Q: What is the target, and what is its site like?

A: It is a sigma-70 family RNA polymerase sigma factor from Flavobacteriaceae, possibly just one domain. The site is mostly helical, mixing aromatic and aliphatic patches with charged residues and short loops. All structures and outcomes here are computed, with each mutation's effect inferred from a predicted complex rather than measured.

Q: The target sequence is: MEENHIKALKTGDPLAVSKLYNSQREAFLNFGKKYGLSYDDLSDIYQEAFIALRKHALNDKLSSVNSSLKTYLFGIGKFMIFDLLKEKKRTTSYEPSKSGIHDAIEIISTENNENELSHEQGLLNTYFKKLGKKCQEVLTLFYSRGLSIDEIVEHSDYTDSSVVRSQKSRCLKTLKDMIKS

The starting design, a 64-residue minibinder, is: MKITEKEAYKFAKRFLEETQSEEEEYSEEDLDDMTNAFINLLKEKYGIDKEKLYSILMLVLVNS

Structure prediction before any mutation:
């Protein structure tokens, strides 16, 4: 997707918005087929995802010239697919016949694993504080503050998005290696 | 709407693992865009405290 698509979403030009909506619809429906949802469910999700995309554009969450609106839109849609699959599992008392739903939904555990999760979070926080300040910064901006890679470039002294992505990847690997040791 | 930390961990784990498994179809930039959308929606829909969201996401990524 192109930069002028973000502008069209913000201004609400009906022709440009309709063209964008229609251009991605079939690709999204094909993308969603693997989750075992009906055409009607996927069509409804696409409409809701597009509304959310426009809301994010209006709230200046889509600030990058280099951002791909297609993949951001698909991220929104995938979130909504997983959310719907979670709700279908909660509302179904009778087990349906075989489908792909089990691959997309983790079995809800009634086990009390809160102690284990809390312990791992404590270890993570300890090792996170041992990272270099640049690593702490980039991971916080992306995962805690929800900045896009391009927004991080704009609000830091990194030269471009490729450098930020490489730094983020190295920082995660370093943290992972620390925790595994 | 509220979600438990355990539910948020499982939700994030499923999403991030599926997104990473699509690396042949999507570029690294595309995968980051999908992840960014996920983070924004998770914060909007479930109102997760940003410190807790961060720890959950980092834990998923470190354990993957």
């Amino acid at each position: 997707m192109e930069e002028n698509h973000i502008k069209a979403l913000k201004t609400g030009d009906p022709l440009a918005v309709s063209k964008l909506y229609n251009s991605q619809r079939e690709a999204f429906l094909n993308f969603g087929k693997k989750y075992g949802l009906s055409y009607d469910d996927l069509s409804d999700i696409y409409q809701e995802a597009f509304i959310a995309l426009r809301k994010h554009a209006l709230n200046d969450k889509l600030s990058s010239v280099n951002s791909s609106l297609k993949t951001y839109l698909f991220g929104i849609g995938k979130f909504m697919i997983f959310d719907l699959l979670k709700e279908k599992k909660r509302t179904t008392s009778y087990e349906p016949s075989k489908s792909g739903i089990h691959d997309a939904i983790e079995i809800i555990s009634t086990e009390n694993n809160e102690n284990e999760l809390s312990h791992e979070q404590g270890l993570l926080n300890t090792y996170f504080k041992k990272l270099g300040k640049k690593c702490q910064e980039v991971l916080t901006l992306f995962y805690s503050r929800g900045l896009s890679i391009d927004e991080i470039v704009e609000h830091s002294d990194y030269t471009d998005s490729s450098v930020v992505r490489s730094q983020k990847s190295r920082c995660l690997k370093t943290l992972k290696d620390m925790i595994k040791s | 709407m509220k979600i438990t930390e355990k539910e948020a961990y499982k939700f994030a784990k499923r999403f991030l693992e599926e997104t990473q498994s699509e690396e042949e179809e999507y570029s690294e930039e595309d995968l980051d865009d999908m992840t960014n959308a996920f983070i924004n929606l998770l914060k909007e829909k479930y109102g997760i405290d940003k410190e807790k969201l961060y720890s959950i996401l980092m834990l998923v990524l470190v354990n993957s």

What is the effect of tyrosine in place of the binder's Phe11?

A: Predicted binding suffers. Phe11, in the first helix, rests against the target's Phe79, Phe82 and Asp83, while tyrosine reaches only Lys86. The added hydroxyl may fit this largely nonpolar patch poorly.

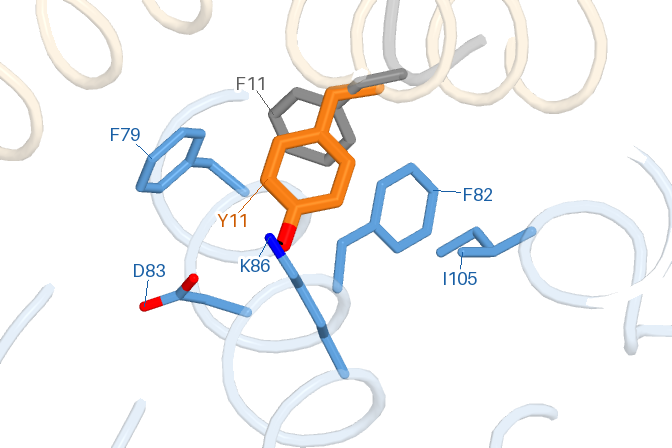
Tyrosine in place of Phe11 near target Phe79, Phe82, Asp83 and Lys86, with the old side chain gray, the new one orange and target residues blue. In every panel, a dashed line is a polar contact in that particular model; the text follows the consensus of the predictions, so the two can differ.

Q: What does proline in place of Lys50 do to engagement?

A: It probably strengthens it. Lys50, in the third helix, sits near the target's similarly charged Arg145. Proline removes that charge, plausibly relieving repulsion, and a backbone hydrogen bond to target Ser144 appears. This candidate becomes the parent sequence.

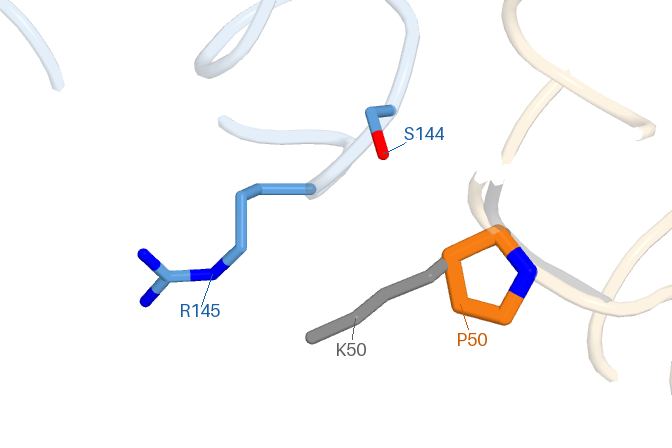
Proline in place of Lys50, beside target Ser144 and Arg145.

Q: Should aspartate in place of Asn36 bind worse than the parent sequence?

A: Yes, it is predicted to. From the second helix, Asn36 hydrogen-bonds to the backbone of target Gly146 and Leu147 and contacts Phe142 and Ser148. Aspartate only grazes the target, perhaps because it lacks the amide's ability to donate hydrogen bonds.

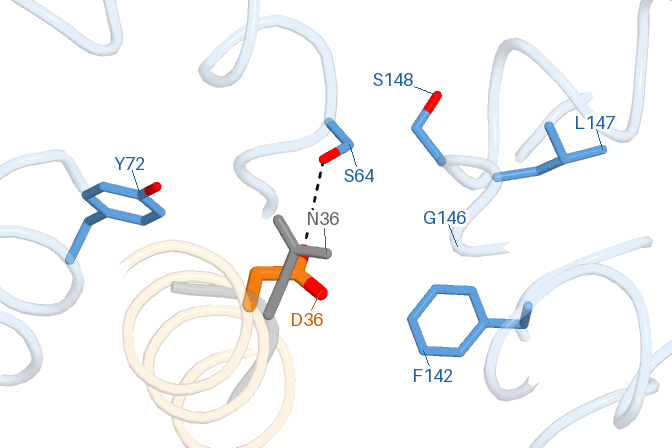
Aspartate in place of Asn36, with target Phe142, Gly146, Leu147 and Ser148.

Q: Which binds more tightly, the parent sequence or a candidate with lysine in place of Tyr46?

A: The parent sequence, by a large predicted margin. Tyr46, in the second helix, hydrogen-bonds to target Asp83 and Lys86. Lysine finds no lasting partner, and the binder shifts position, suggesting that the tyrosine helps anchor it.

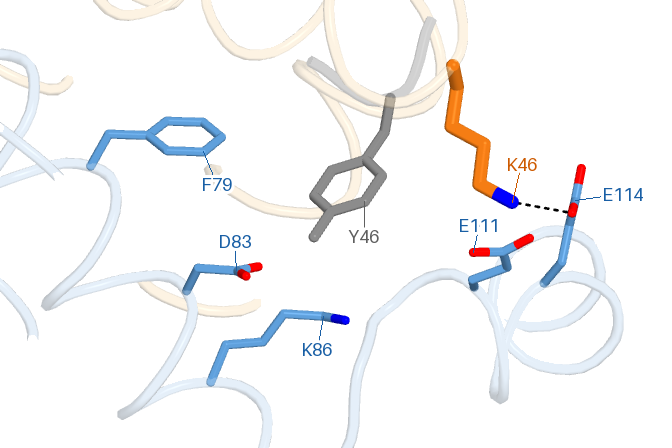
Lysine in place of Tyr46, with target Phe79, Asp83 and Lys86.

Q: Would aspartate in place of Tyr54 be preferred?

A: No, the parent sequence should bind better. Tyr54, in the third helix, lies against target Phe128, Leu139, Tyr143 and Ser144. Aspartate keeps only Ser144, and a small charged group seems ill suited to this hydrophobic pocket.

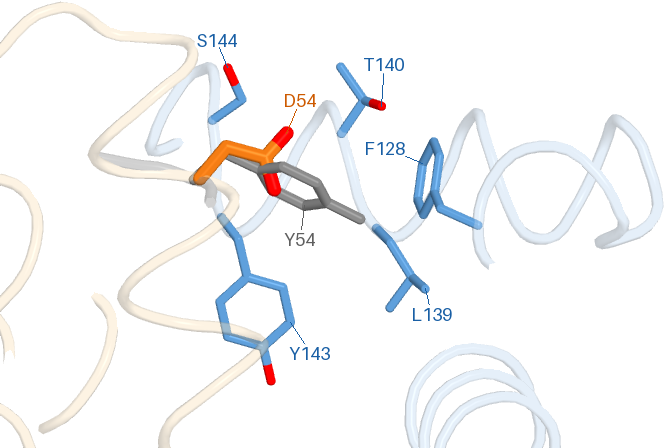
Aspartate in place of Tyr54, among target Phe128, Leu139, Tyr143 and Ser144.

Q: Would you expect tryptophan in place of Phe11 to help?

A: No, it should greatly hinder engagement. Tryptophan retains the contacts with target Phe79, Phe82 and Asp83 and adds Lys86, so its own contacts don't explain the drop. Its bulk may disturb the wider fit, since binder Asn36 and Ile39 both lose contacts.

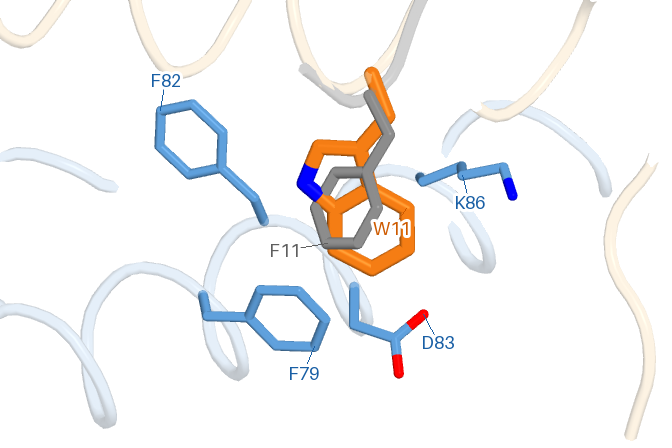
Tryptophan in place of Phe11, with target Phe79, Phe82, Asp83 and Lys86.

Q: What is the effect of serine in place of Asp33 together with alanine in place of Leu59?

A: Predicted binding is essentially unaltered. In the second helix, Asp33's hydrogen bonds to target Asn66 and Ser67 give way to serine's bonds with the backbone of Ser68 and Tyr72. In the third, alanine only brushes target Leu117, Glu120 and Leu124, which leucine sat against. Gains and losses may cancel, and the parent sequence stays.

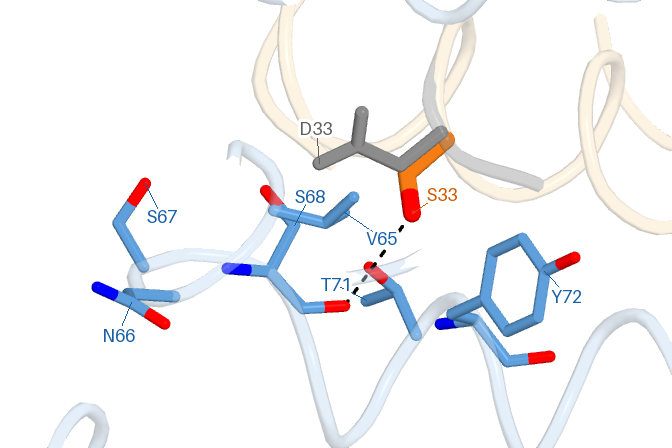
Serine in place of Asp33, with target Asn66, Ser67, Ser68 and Tyr72.

Q: What follows from glutamine in place of Lys52?

A: Probably stronger engagement. Neither side chain at this third-helix position makes steady contact with the target. Binder Tyr46 gains a contact with target Asp83, but the cause of the improvement is unclear. The mutation joins Pro50 in the parent sequence.

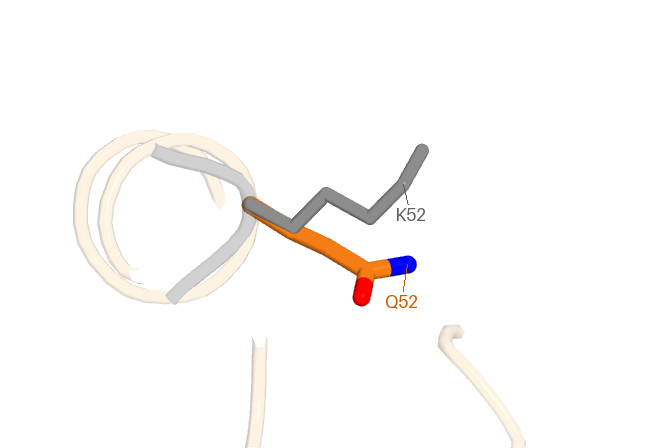
Glutamine in place of Lys52, with no target residue close enough to draw.

Q: Should methionine in place of Phe11, with tyrosine in place of Pro50, bind worse?

A: No, about the same in the prediction. Methionine preserves the contacts with target Phe79, Phe82, Asp83 and Lys86. Tyrosine keeps the backbone bond to target Ser144 and also leans against it, hinting that losing lysine's charge matters more than proline itself. Neither mutation is kept.

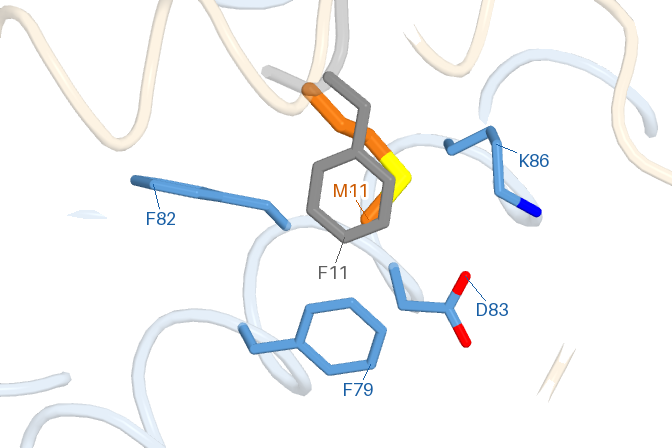
Methionine in place of Phe11, with target Phe79, Phe82, Asp83 and Lys86.

Q: How does glutamate in place of Phe15, with aspartate in place of Ser64, compare with the parent sequence?

A: The parent sequence is predicted to bind far more tightly. Phe15, in the first helix, contacts target Lys78, Phe79 and Phe82; glutamate loses Lys78 and puts a charge beside the rings. At the binder's tail, aspartate trades a backbone hydrogen bond to target Lys176 for a salt bridge. The charge among aromatics is the likelier problem, though the effects cannot be separated.

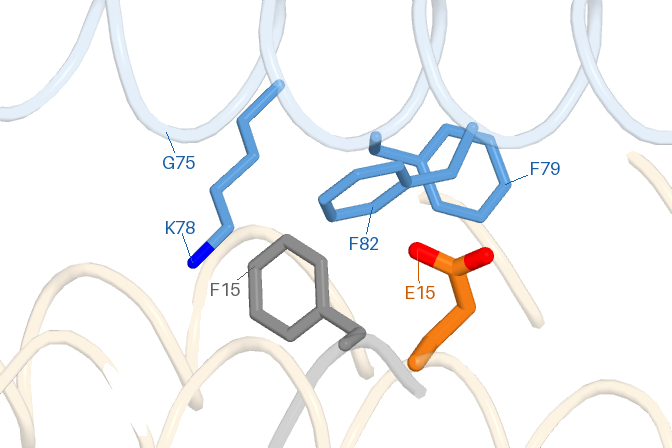
Glutamate in place of Phe15, with target Lys78, Phe79 and Phe82.

Q: Would leucine in place of Phe11, with phenylalanine in place of Tyr54, be preferred?

A: Yes, it should bind better. Leucine narrows position 11's contacts to target Phe82. Phenylalanine keeps tyrosine's pocket contacts and adds target Thr140. A smaller side chain may ease crowding, or losing the hydroxyl may suit the pocket, but neither can be credited alone. Both enter the parent sequence.

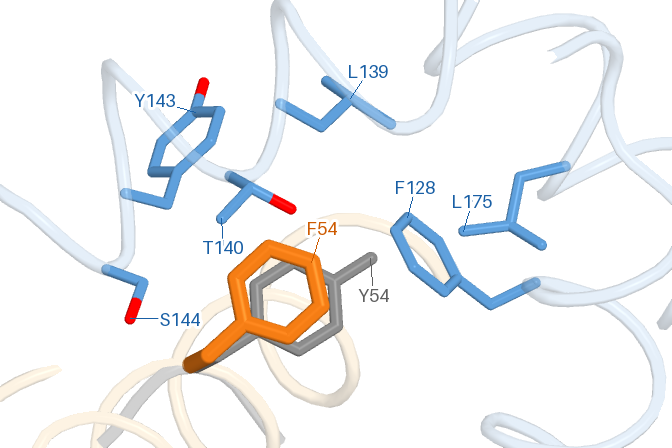
Phenylalanine in place of Tyr54, among target Phe128, Leu139, Thr140, Tyr143 and Ser144.

Q: Would you expect methionine in place of Thr4, with tyrosine in place of Glu7, to help?

A: No, they should hinder engagement. Position 4, in the opening loop, stays clear of the target either way. In the first helix, tyrosine still touches target Lys86 but exchanges Glu7's salt bridge with Arg90 for hydrogen bonds to Asp83, possibly a poor trade.

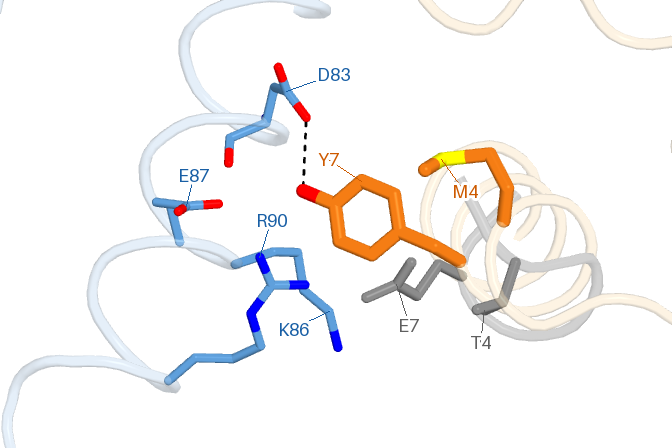
Tyrosine in place of Glu7 and methionine in place of Thr4, with target Asp83, Lys86 and Arg90.

Q: What is the effect of glutamate in place of Lys45 and asparagine in place of Leu59?

A: Predicted binding suffers badly. Lys45, in the second helix, forms a salt bridge with target Asp83, whereas glutamate pairs with target Lys55. Asparagine still touches target Leu117 and now hydrogen-bonds to Glu120. Since the candidate with Ala59 holds level, the charge reversal is the stronger suspect, though it is not isolated.

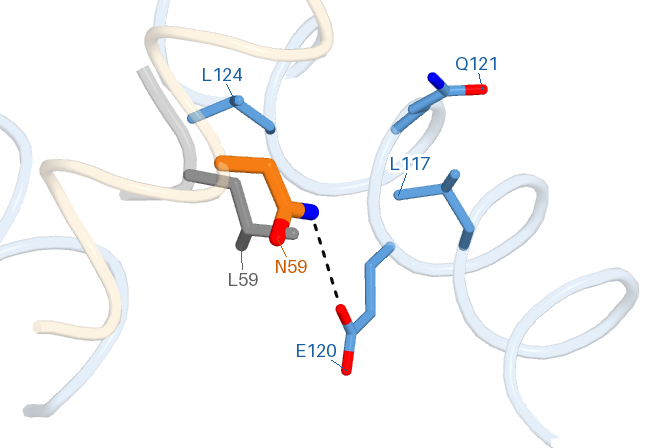
Asparagine in place of Leu59, with target Leu117, Glu120, Gln121 and Leu124.

Q: What follows from tyrosine in place of Phe15 and glutamine in place of Met34?

A: Probably no change in engagement. Tyrosine keeps the ring's contacts and adds a hydrogen bond to target Gly75's backbone. Glutamine, in the second helix, stays against target Thr71 and Gly75, adding hydrogen bonds to Thr71's backbone and Lys78. These bonds may merely repay the cost of displacing water. The parent sequence stays.

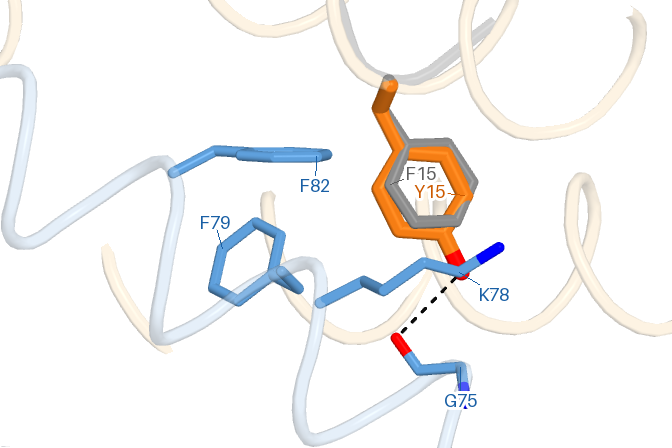
Tyrosine in place of Phe15, with target Gly75, Lys78, Phe79 and Phe82.

Q: Should lysine in place of Glu18, with phenylalanine in place of Leu42, bind worse?

A: Yes, the prediction is worse. In the first helix, lysine keeps Glu18's contact with target Phe82 but loses its hydrogen bond to Tyr35. In the second, phenylalanine meets target Phe79 as leucine does. Either the lost bond or the added bulk could be responsible.

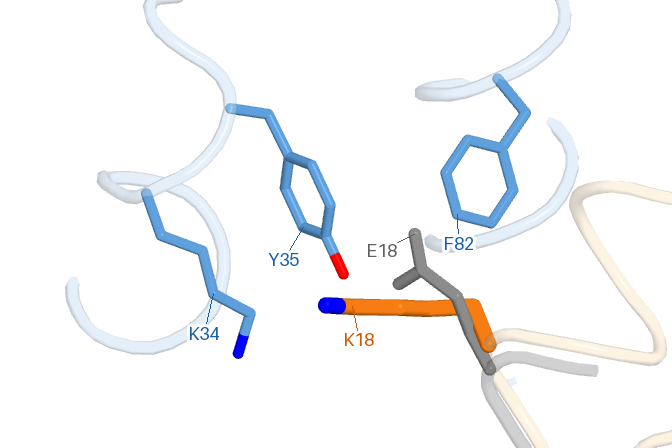
Lysine in place of Glu18, with target Lys34, Tyr35 and Phe82.

Q: Which design is best overall?

A: The one carrying Leu11, Pro50, Gln52 and Phe54. Its modelled interface is confident, and it is predicted to bind far better than the start.

Its sequence is: MKITEKEAYKLAKRFLEETQSEEEEYSEEDLDDMTNAFINLLKEKYGIDPEQLFSILMLVLVNS

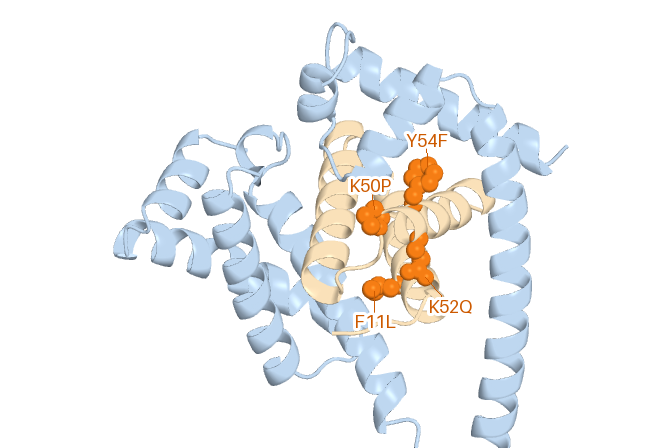
The final complex, with the target pale blue, the binder pale orange and side chains that differ from the start as orange spheres.

Q: What does this target want from a binder?

A: The predictions favor nonpolar side chains on its hydrophobic patches. Binder Leu11, Phe15, Phe38, Leu41 and Leu42 cover the area around target Phe79 and Phe82, while Phe54, Leu57, Met58, Leu61 and Val62 cover that around Tyr143 and Leu172. Position 11 appears to suit nothing larger than phenylalanine, and positions 15 and 54 an uncharged ring.

They also favor keeping the binder's polar links: Asn36's amide at the target's Gly146 loop, Tyr46 at Asp83 and Lys86, and, less certainly, Lys45 at Asp83, Glu7 at Arg90 and Glu18 at Tyr35. They disfavor lysine at binder positions 46, 50 and 52, tyrosine or tryptophan at 11, and acidic residues at 36 and 54, and probably at 15 and 45.